Biochemist: The target is a CYTH domain-containing protein from Pedobacter.

Target sequence: MGFAQKKKQAIVLPPPLFPATGLDYAVLEKRMACIYRNKYSPADRLKFFPFNQNRTVMLISFEPPDLRAEIIYTDTTKAPINTPVEEEVYHTLLEKKQKLDLTRIKEKKILSALEVDKLTDVLYNFGYTSTKSYKGLLIAESEGYMCYEPRNAIVFLDENGLVAEYMEICFECYNRKESSEKMKTGQFCNEKYDLIRKYFYTAGIKYGTNKDVH

Starting minibinder: MTLEEIAKEVERRLAEALRGKPKEERSKIIQEVVQKAREEFKDKEISVMRDERGNVKNIIVADEGFEKENLN

The two are predicted to dock like this:
């Protein structure tokens, strides 16, 4: 009497997981990896706003802004009870046309011309491995909504020491806030934040620039 | 809607859905938003790329039938 053995059924693999775009995420990651190209000479890099404004360039570190609970009254004029609502409010120390509040700064470094040259090389000569665009495909950068606790910034000061422009950075969150849409800060390819973090660290800005756990 | 308009709408939905949510809920929320967008915008292919922290890095919108070999 023969015992019929059930054959091991071959695992049926699902279709490729890219039905939404037809794109392999590994291919997209490769396109977004940083590559160095000596595309812009030192003089070319100084033509980008705000470096073309002959500003003093300063690196800073600071404690993350206090997220203070603030009581916000809703309009309850038709109700017998005024119902306050606590909301955490982010208070940046960086405001255009204001003096930088030095009492809130942990570390600062005014950059020499040679140090600015190196910074612009990092910003403008590291970029995406591929920027080829295709009709029928949009790859949009997201604003990143879930983490922003900045500890660092690049600050551009006018001749009176007022903040003219800035790039505020959360290296931990891979996110940033730029002071205006006019800023030309280069392509933020995958490794860009780490390249800038290392530049800060090498320049002596240690707070917020170590490999923190998060 | 154009590709850009769809991407902006997905961005808006992600921002609203993720506001105030803890890190451990991110993946599920992102997947739900993207899935609902795919169901609504059936003539488009919609996806996201995430960084190593789980944040949405890019929103990808493509015409239906876009052929991936054109990327290389």
């Amino acid at each position: 009497m023969g015992f019929a053995q059930k054959k091991k059924q071959a695992i049926v693999l699902p279709p490729p997981l890219f039905p939404a775009t037809g794109l392999d995420y590994a291919v997209l990651e490769k396109r977004m990896a940083c590559i160095y190209r000596n595309k812009y000479s030192p003089a070319d890099r100084l033509k980008f706003f705000p470096f073309n404004q002959n500003r003093t360039v300063m690196l800073i570190s600071f404690e993350p802004p206090d997220l203070r609970a603030e009581i916000i009254y809703t309009d309850t004029t038709k109700a017998p009870i005024n119902t306050p609502v606590e909301e955490e409010v982010y208070h940046t120390l960086l405001e255009k046309k204001q003096k930088l509040d030095l009492t809130r700064i942990k570390e600062k470094k005014i950059l020499s011309a040679l140090e600015v040259d190196k910074l612009t090389d990092v910003l403008y000569n590291f970029g995406y491995t591929s920027t080829k665009s295709y009709k029928g495909l949009l790859i949009a950068e997201s604003e990143g909504y879930m983490c922003y606790e900045p500890r660092n910034a690049i600050v551009f000061l006018d001749e009176n020491g007022l903040v003219a422009e800035y790039m505020e950075i959360c290296f931990e969150c891979y996110n940033r806030k730029e002071s205006s849409e006019k800023m030309k800060t280069g392509q933020f390819c995958n490794e860009k934040y780490d390249l800038i973090r290392k530049y800060f660290y090498t320049a002596g800005i240690k707070y917020g620039t170590n490999k923190d756990v998060h | 809607m154009t590709l850009e308009e769809i991407a902006k709408e997905v961005e808006r939905r992600l921002a609203e859905a993720l506001r105030g949510k803890p890190k451990e809920e991110r993946s599920k929320i992102i997947q739900e938003v993207v899935q609902k967008a795919r169901e609504e915008f059936k003539d488009k292919e919609i996806s996201v790329m995430r960084d190593e922290r789980g944040n949405v890095k890019n929103i990808i919108v493509a015409d239906e039938g876009f052929e991936k070999e054109n990327l290389n």

Structural biologist: All the structures and binding outcomes we discuss are computed predictions, not measurements.

Biochemist: The first trial changes the binder's R to Y at position 26, E to S at 52 and I to P at 60. What happens?

Structural biologist: Predicted affinity falls sharply, and no reliable pose emerges. Originally, R26 rests on target M146 and E52 hydrogen-bonds to target Y174. Proline may distort the binder's second strand, which pairs with the target's backbone, but its effect isn't isolated.

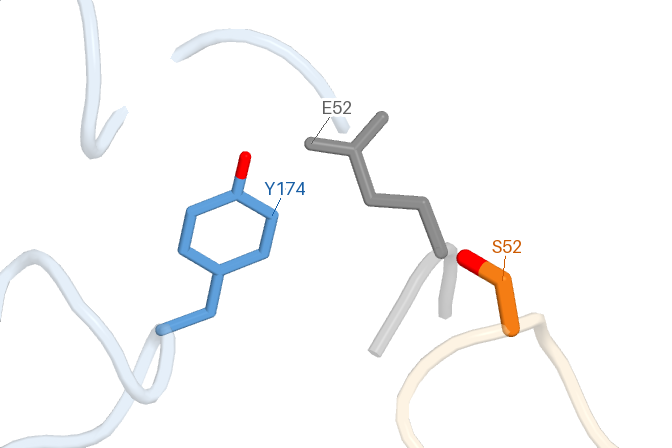
E to S at binder position 52, overlaid on the earlier pose near target Y174, with the old side chain gray, the new orange and target residues blue. The close-ups each come from a single predicted structure, whose polar contacts are dashed; the text goes by what most predictions agree on, which may be fewer bonds.

Biochemist: What about I to V at position 46?

Structural biologist: Predicted affinity rises, making this the baseline. In the first strand, isoleucine grazes target A20, while valine has no lasting contact. Binder Q31 and V34 now meet target F18, so the smaller side chain may help indirectly.

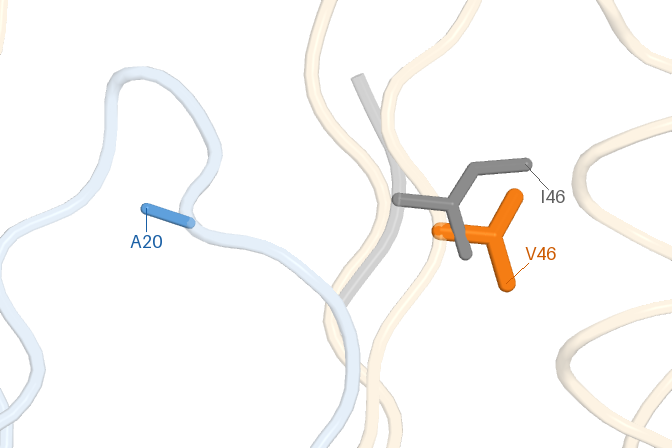
I to V at position 46, beside target A20.

Biochemist: And F to A at position 66?

Structural biologist: Predicted affinity falls steeply. This loop phenylalanine nestles against target L23, Y134, G136 and L137, whereas alanine reaches only G136. The ring probably covers a largely hydrophobic patch that a methyl group cannot.

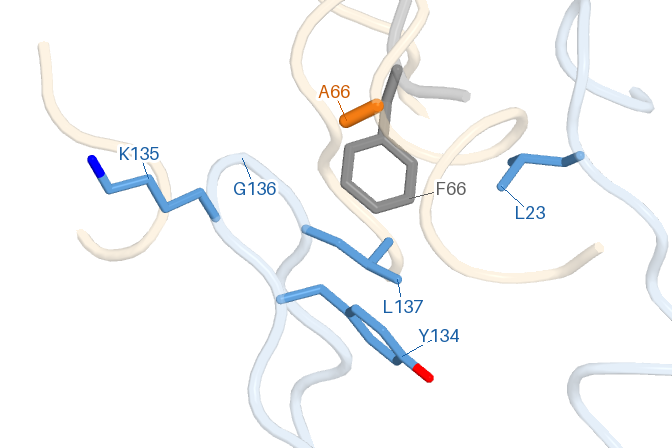
F to A at position 66, with target L23 and Y134 through L137.

Biochemist: How do R to K at position 38 and D to N at 51 fare?

Structural biologist: Predicted affinity rises, and both join the baseline. Lysine preserves the second helix's contact with target F18. Loop residue 51 loses its charge and loosens against target Y174, while binder I30 gains contact with target M146. This trial can't separate the two substitutions.

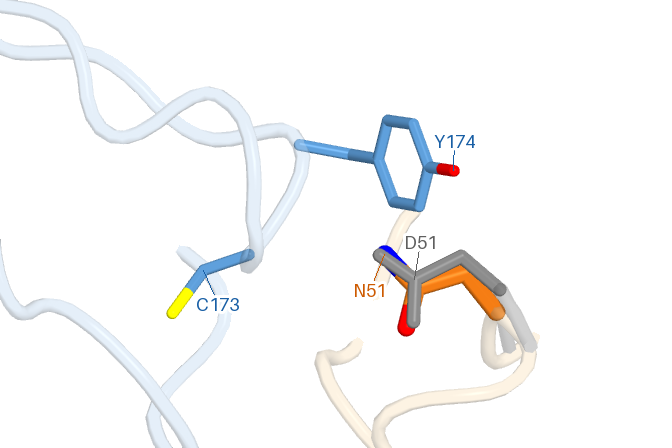
D to N at position 51, near target C173 and Y174.

Biochemist: Next is V to H at position 56, A to L at 62 and L to V at 71.

Structural biologist: There is a large fall in predicted affinity, with no dependable pose. In the baseline, V56 lies against target S142, G144 and Y145, and L71 against target V27, L28 and Y134. The larger, more polar histidine may fit poorly, but any of the substitutions could contribute.

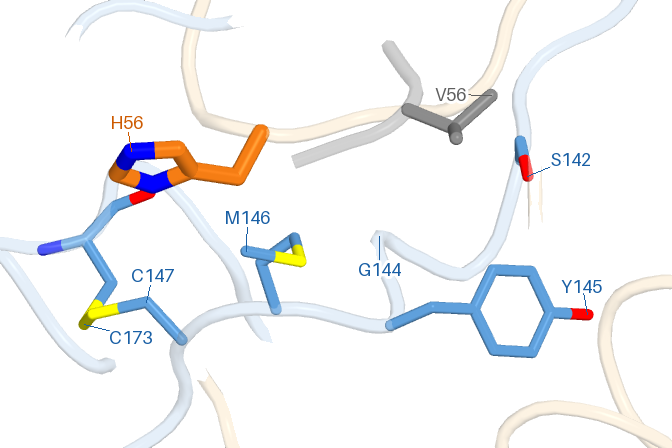
V to H at position 56, overlaid on the earlier pose near target S142, G144 and Y145.

Biochemist: What about R to Y at position 26, F to A at 66 and L to I at 71?

Structural biologist: Predicted affinity falls. Y26 lies against target Y145 and M146, but alanine again gives up most of the ring's contacts. I71 only skims target V27 and R31, losing the backbone hydrogen bond to target Y134.

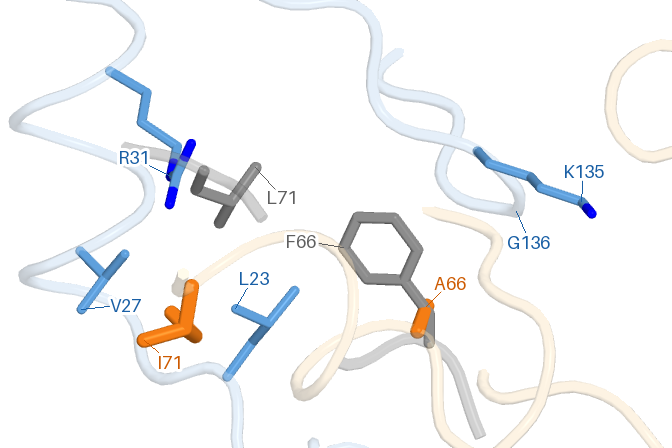
F to A at position 66 and L to I at 71, with the old binder overlaid on the new pose near target L23, V27, R31 and G136.

Biochemist: And R to F at position 26, I to Y at 60 and V to L at 61?

Structural biologist: Predicted affinity falls a long way. Y60 adds packing and a hydrogen bond to target E29, and L61 leans on target L138. However, F26 loses arginine's contacts with target Y145 and M146, and binder E11 loses its hydrogen bonds to that tyrosine. Those losses may outweigh the strand's gains.

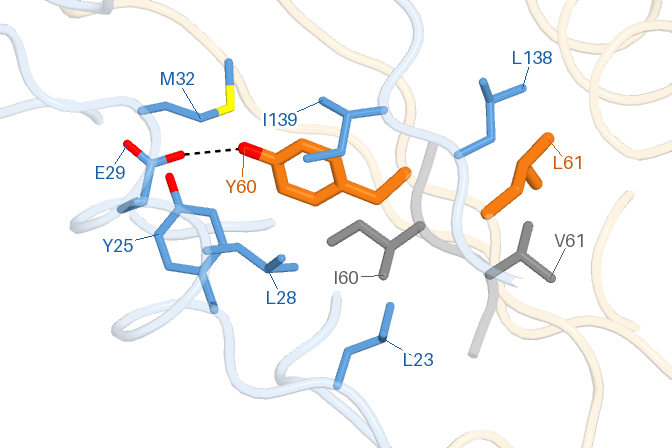
I to Y at position 60 and V to L at 61, with target Y25, L28, E29, L138 and I139.

Biochemist: Take E to T at position 11, M to F at 49 and A to Q at 62.

Structural biologist: Predicted affinity falls sharply. In the first helix, E11 hydrogen-bonds to target S142, E143 and Y145, while threonine merely brushes Y145. F49 keeps methionine's neighbours, and Q62 gains a hydrogen bond to target T21. Position 11 is a plausible cause, though binder K57 also loses its salt bridge to target E29.

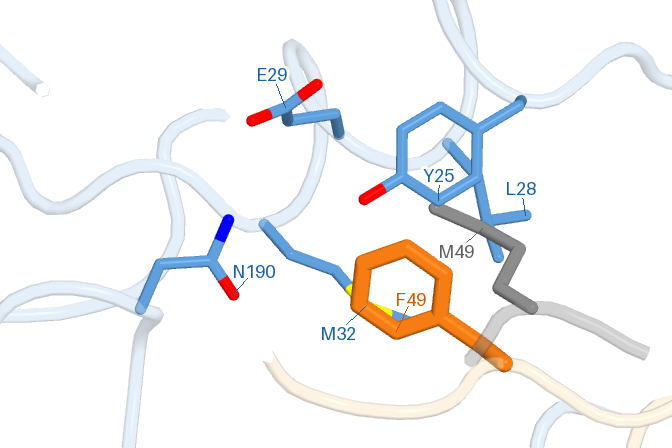
M to F at position 49, among target Y25, L28, E29 and M32.

Biochemist: What if E to T at position 11 comes with Q to E at 35?

Structural biologist: Predicted affinity falls here too. Threonine again seems too short for glutamate's hydrogen bonds. Residue 35, in the second helix, also loses most of its contact with target F18, so both may matter.

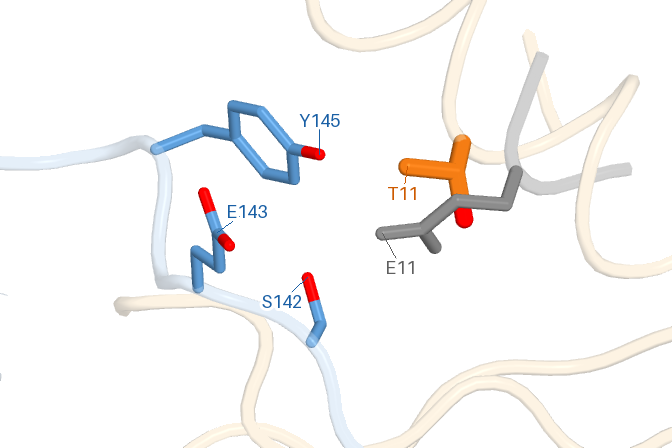
E to T at position 11, with target S142, E143 and Y145.

Biochemist: How about D to E at position 63, F to A at 66 and K to L at 68?

Structural biologist: The fall in predicted affinity is large. Residue 63 keeps its backbone pairing with target G136, and residue 68 still hardly reaches target G22. The missing ring at 66 is the likeliest cause, since that substitution is costly alone.

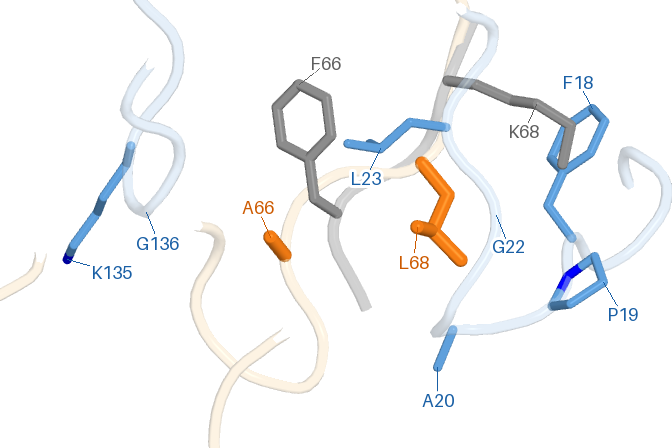
F to A at position 66 and K to L at 68, near target G22, L23 and G136.

Biochemist: And V to M at position 61 with L to V at 71?

Structural biologist: Predicted affinity holds roughly steady, so the baseline stays. M61 retains backbone pairing with target L138 and adds packing there. V71 trades target V27 and L28 for L23, and still touches target Y134 without the hydrogen bond. Gains and losses may cancel.

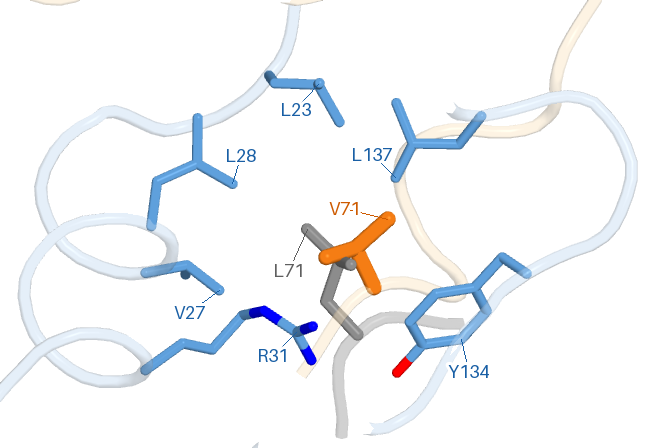
L to V at position 71, with target L23, V27, L28 and Y134.

Biochemist: What comes of E to K at position 11, V to W at 61 and K to E at 68?

Structural biologist: Predicted affinity falls steeply, and the binder can't be placed reliably. Lysine may disrupt E11's hydrogen bonds, and tryptophan may crowd the strand beside target L138, but there are no trustworthy new contacts to check.

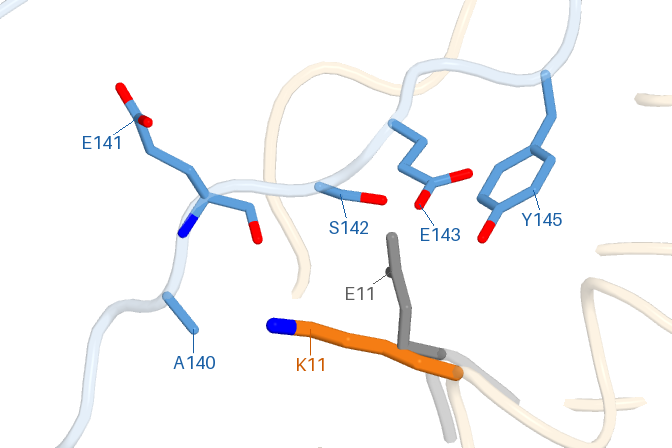
E to K at position 11, overlaid on the earlier pose near target S142, E143 and Y145.

Biochemist: Next is L to K at position 3, R to Y at 53 and D to E at 63.

Structural biologist: Predicted affinity rises, and all three enter the baseline. K3 keeps leucine's contacts with target G136 through L138, plausibly through its hydrocarbon stem, and E63 still pairs with target G136. In the loop, Y53 exchanges a hydrogen bond to target E172's backbone for packing against E172 and K211. The pose also shifts, rearranging binder E11's hydrogen bonds, so no single substitution gets the credit.

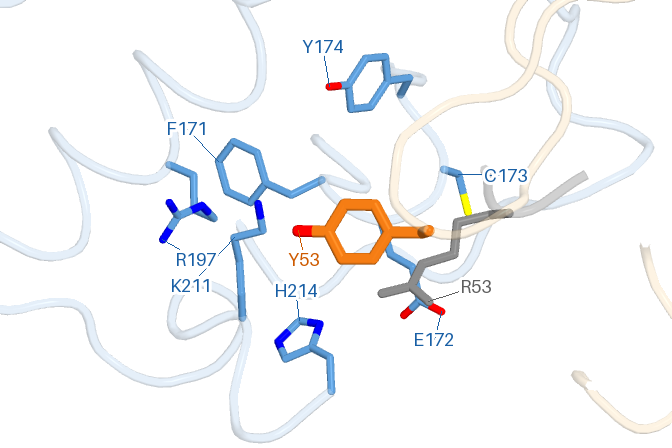
R to Y at position 53, near target E172 and K211.

Biochemist: What about V to W at position 56, I to E at 59 and N to Q at 70?

Structural biologist: Predicted affinity falls greatly, leaving no credible pose. In the baseline, V56 touches target M146, I59 pairs with target A140, and N70 grazes target Y134. Bulk at 56 or charge in the pairing strand could be responsible.

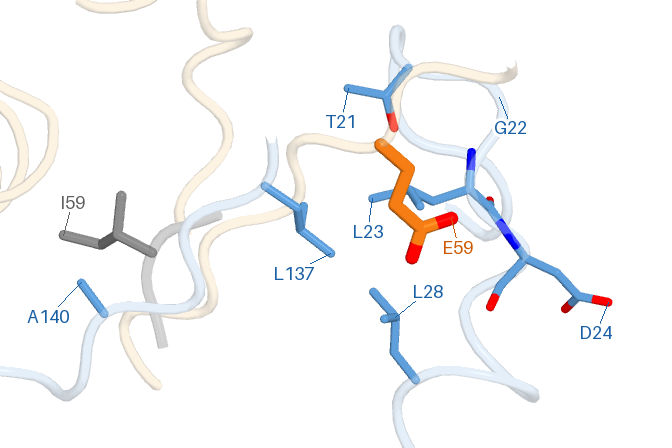
I to E at position 59, overlaid on the earlier pose near target L23, L28 and A140.

Biochemist: And N to D at position 51 alone?

Structural biologist: Predicted affinity falls sharply. In this baseline, N51 hydrogen-bonds to target E172's backbone and rests on target Y174, whereas aspartate only brushes target C173 and Y174. It lacks asparagine's hydrogen-bond donor and adds negative charge near an acidic residue, which may explain the preference.

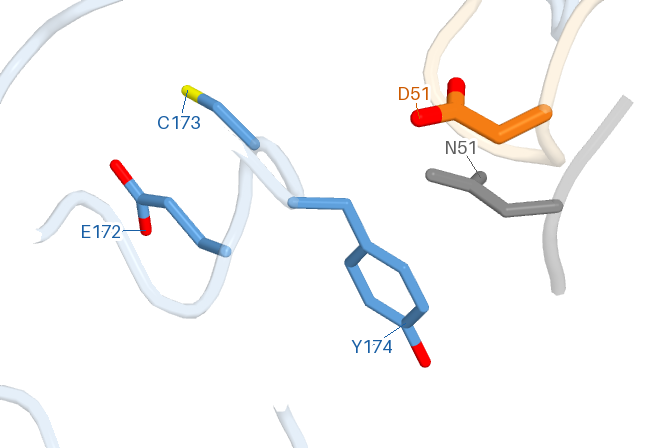
N to D at position 51, with target E172, C173 and Y174.

Biochemist: How about Q to F at position 31 and V to Y at 61?

Structural biologist: Predicted affinity falls heavily, and the pose becomes uncertain. The baseline's Q31 touches target I11, and V61 pairs with target L138. Either ring might be hard to accommodate, but the contacts don't settle it.

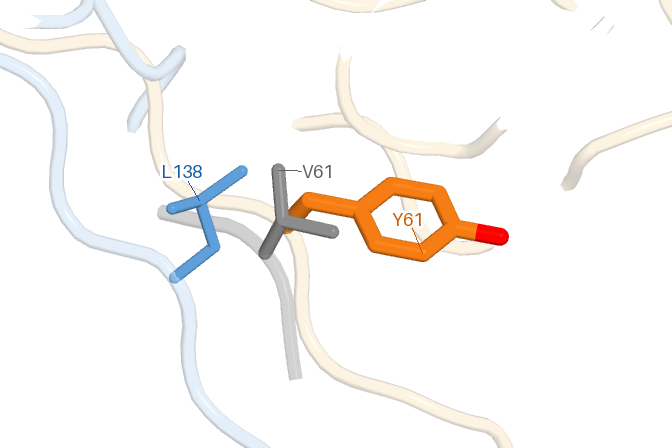
V to Y at position 61, beside target L138.

Biochemist: Which design is best overall?

Structural biologist: The baseline from the thirteenth trial, with predicted affinity far above the start and a confidently modelled interface. It carries L to K at position 3, R to K at 38, I to V at 46, D to N at 51, R to Y at 53 and D to E at 63.

Its sequence: MTKEEIAKEVERRLAEALRGKPKEERSKIIQEVVQKAKEEFKDKEVSVMRNEYGNVKNIIVAEEGFEKENLN

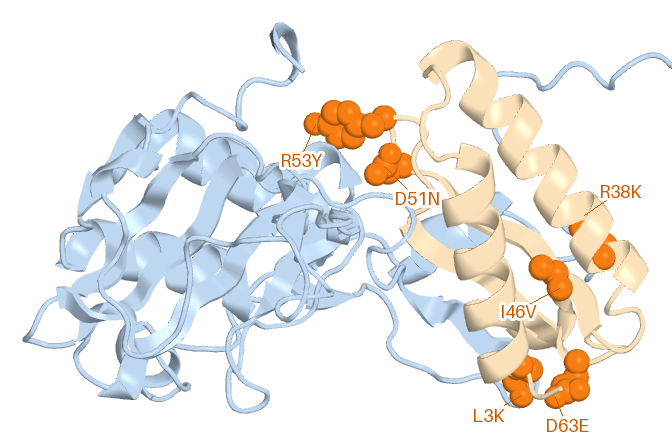
The final complex, with the target pale blue, the binder pale orange and side chains that differ from the start as orange spheres.

Biochemist: So what does this target want from a binder?

Structural biologist: The predictions favor a strand whose residues 57, 59, 61 and 63 pair with the backbone of target S142, A140, L138 and G136. Around it, the clearest preferences are phenylalanine at 66 against target L23, Y134 and L137, neutral asparagine at 51 beside target E172 and Y174, and the smaller valine at 46.

With less direct support, they favor glutamate at 11 to hydrogen-bond with the target's S142 to Y145 loop, tyrosine at 53, and hydrophobic side chains at 49 and 71 against the target helix around L28.

They disfavor alanine at 66 and aspartate at 51. Threonine or lysine at 11, aromatic residues at 56 or 61, glutamate at 59 and proline at 60 also look risky, though each appears only alongside other substitutions.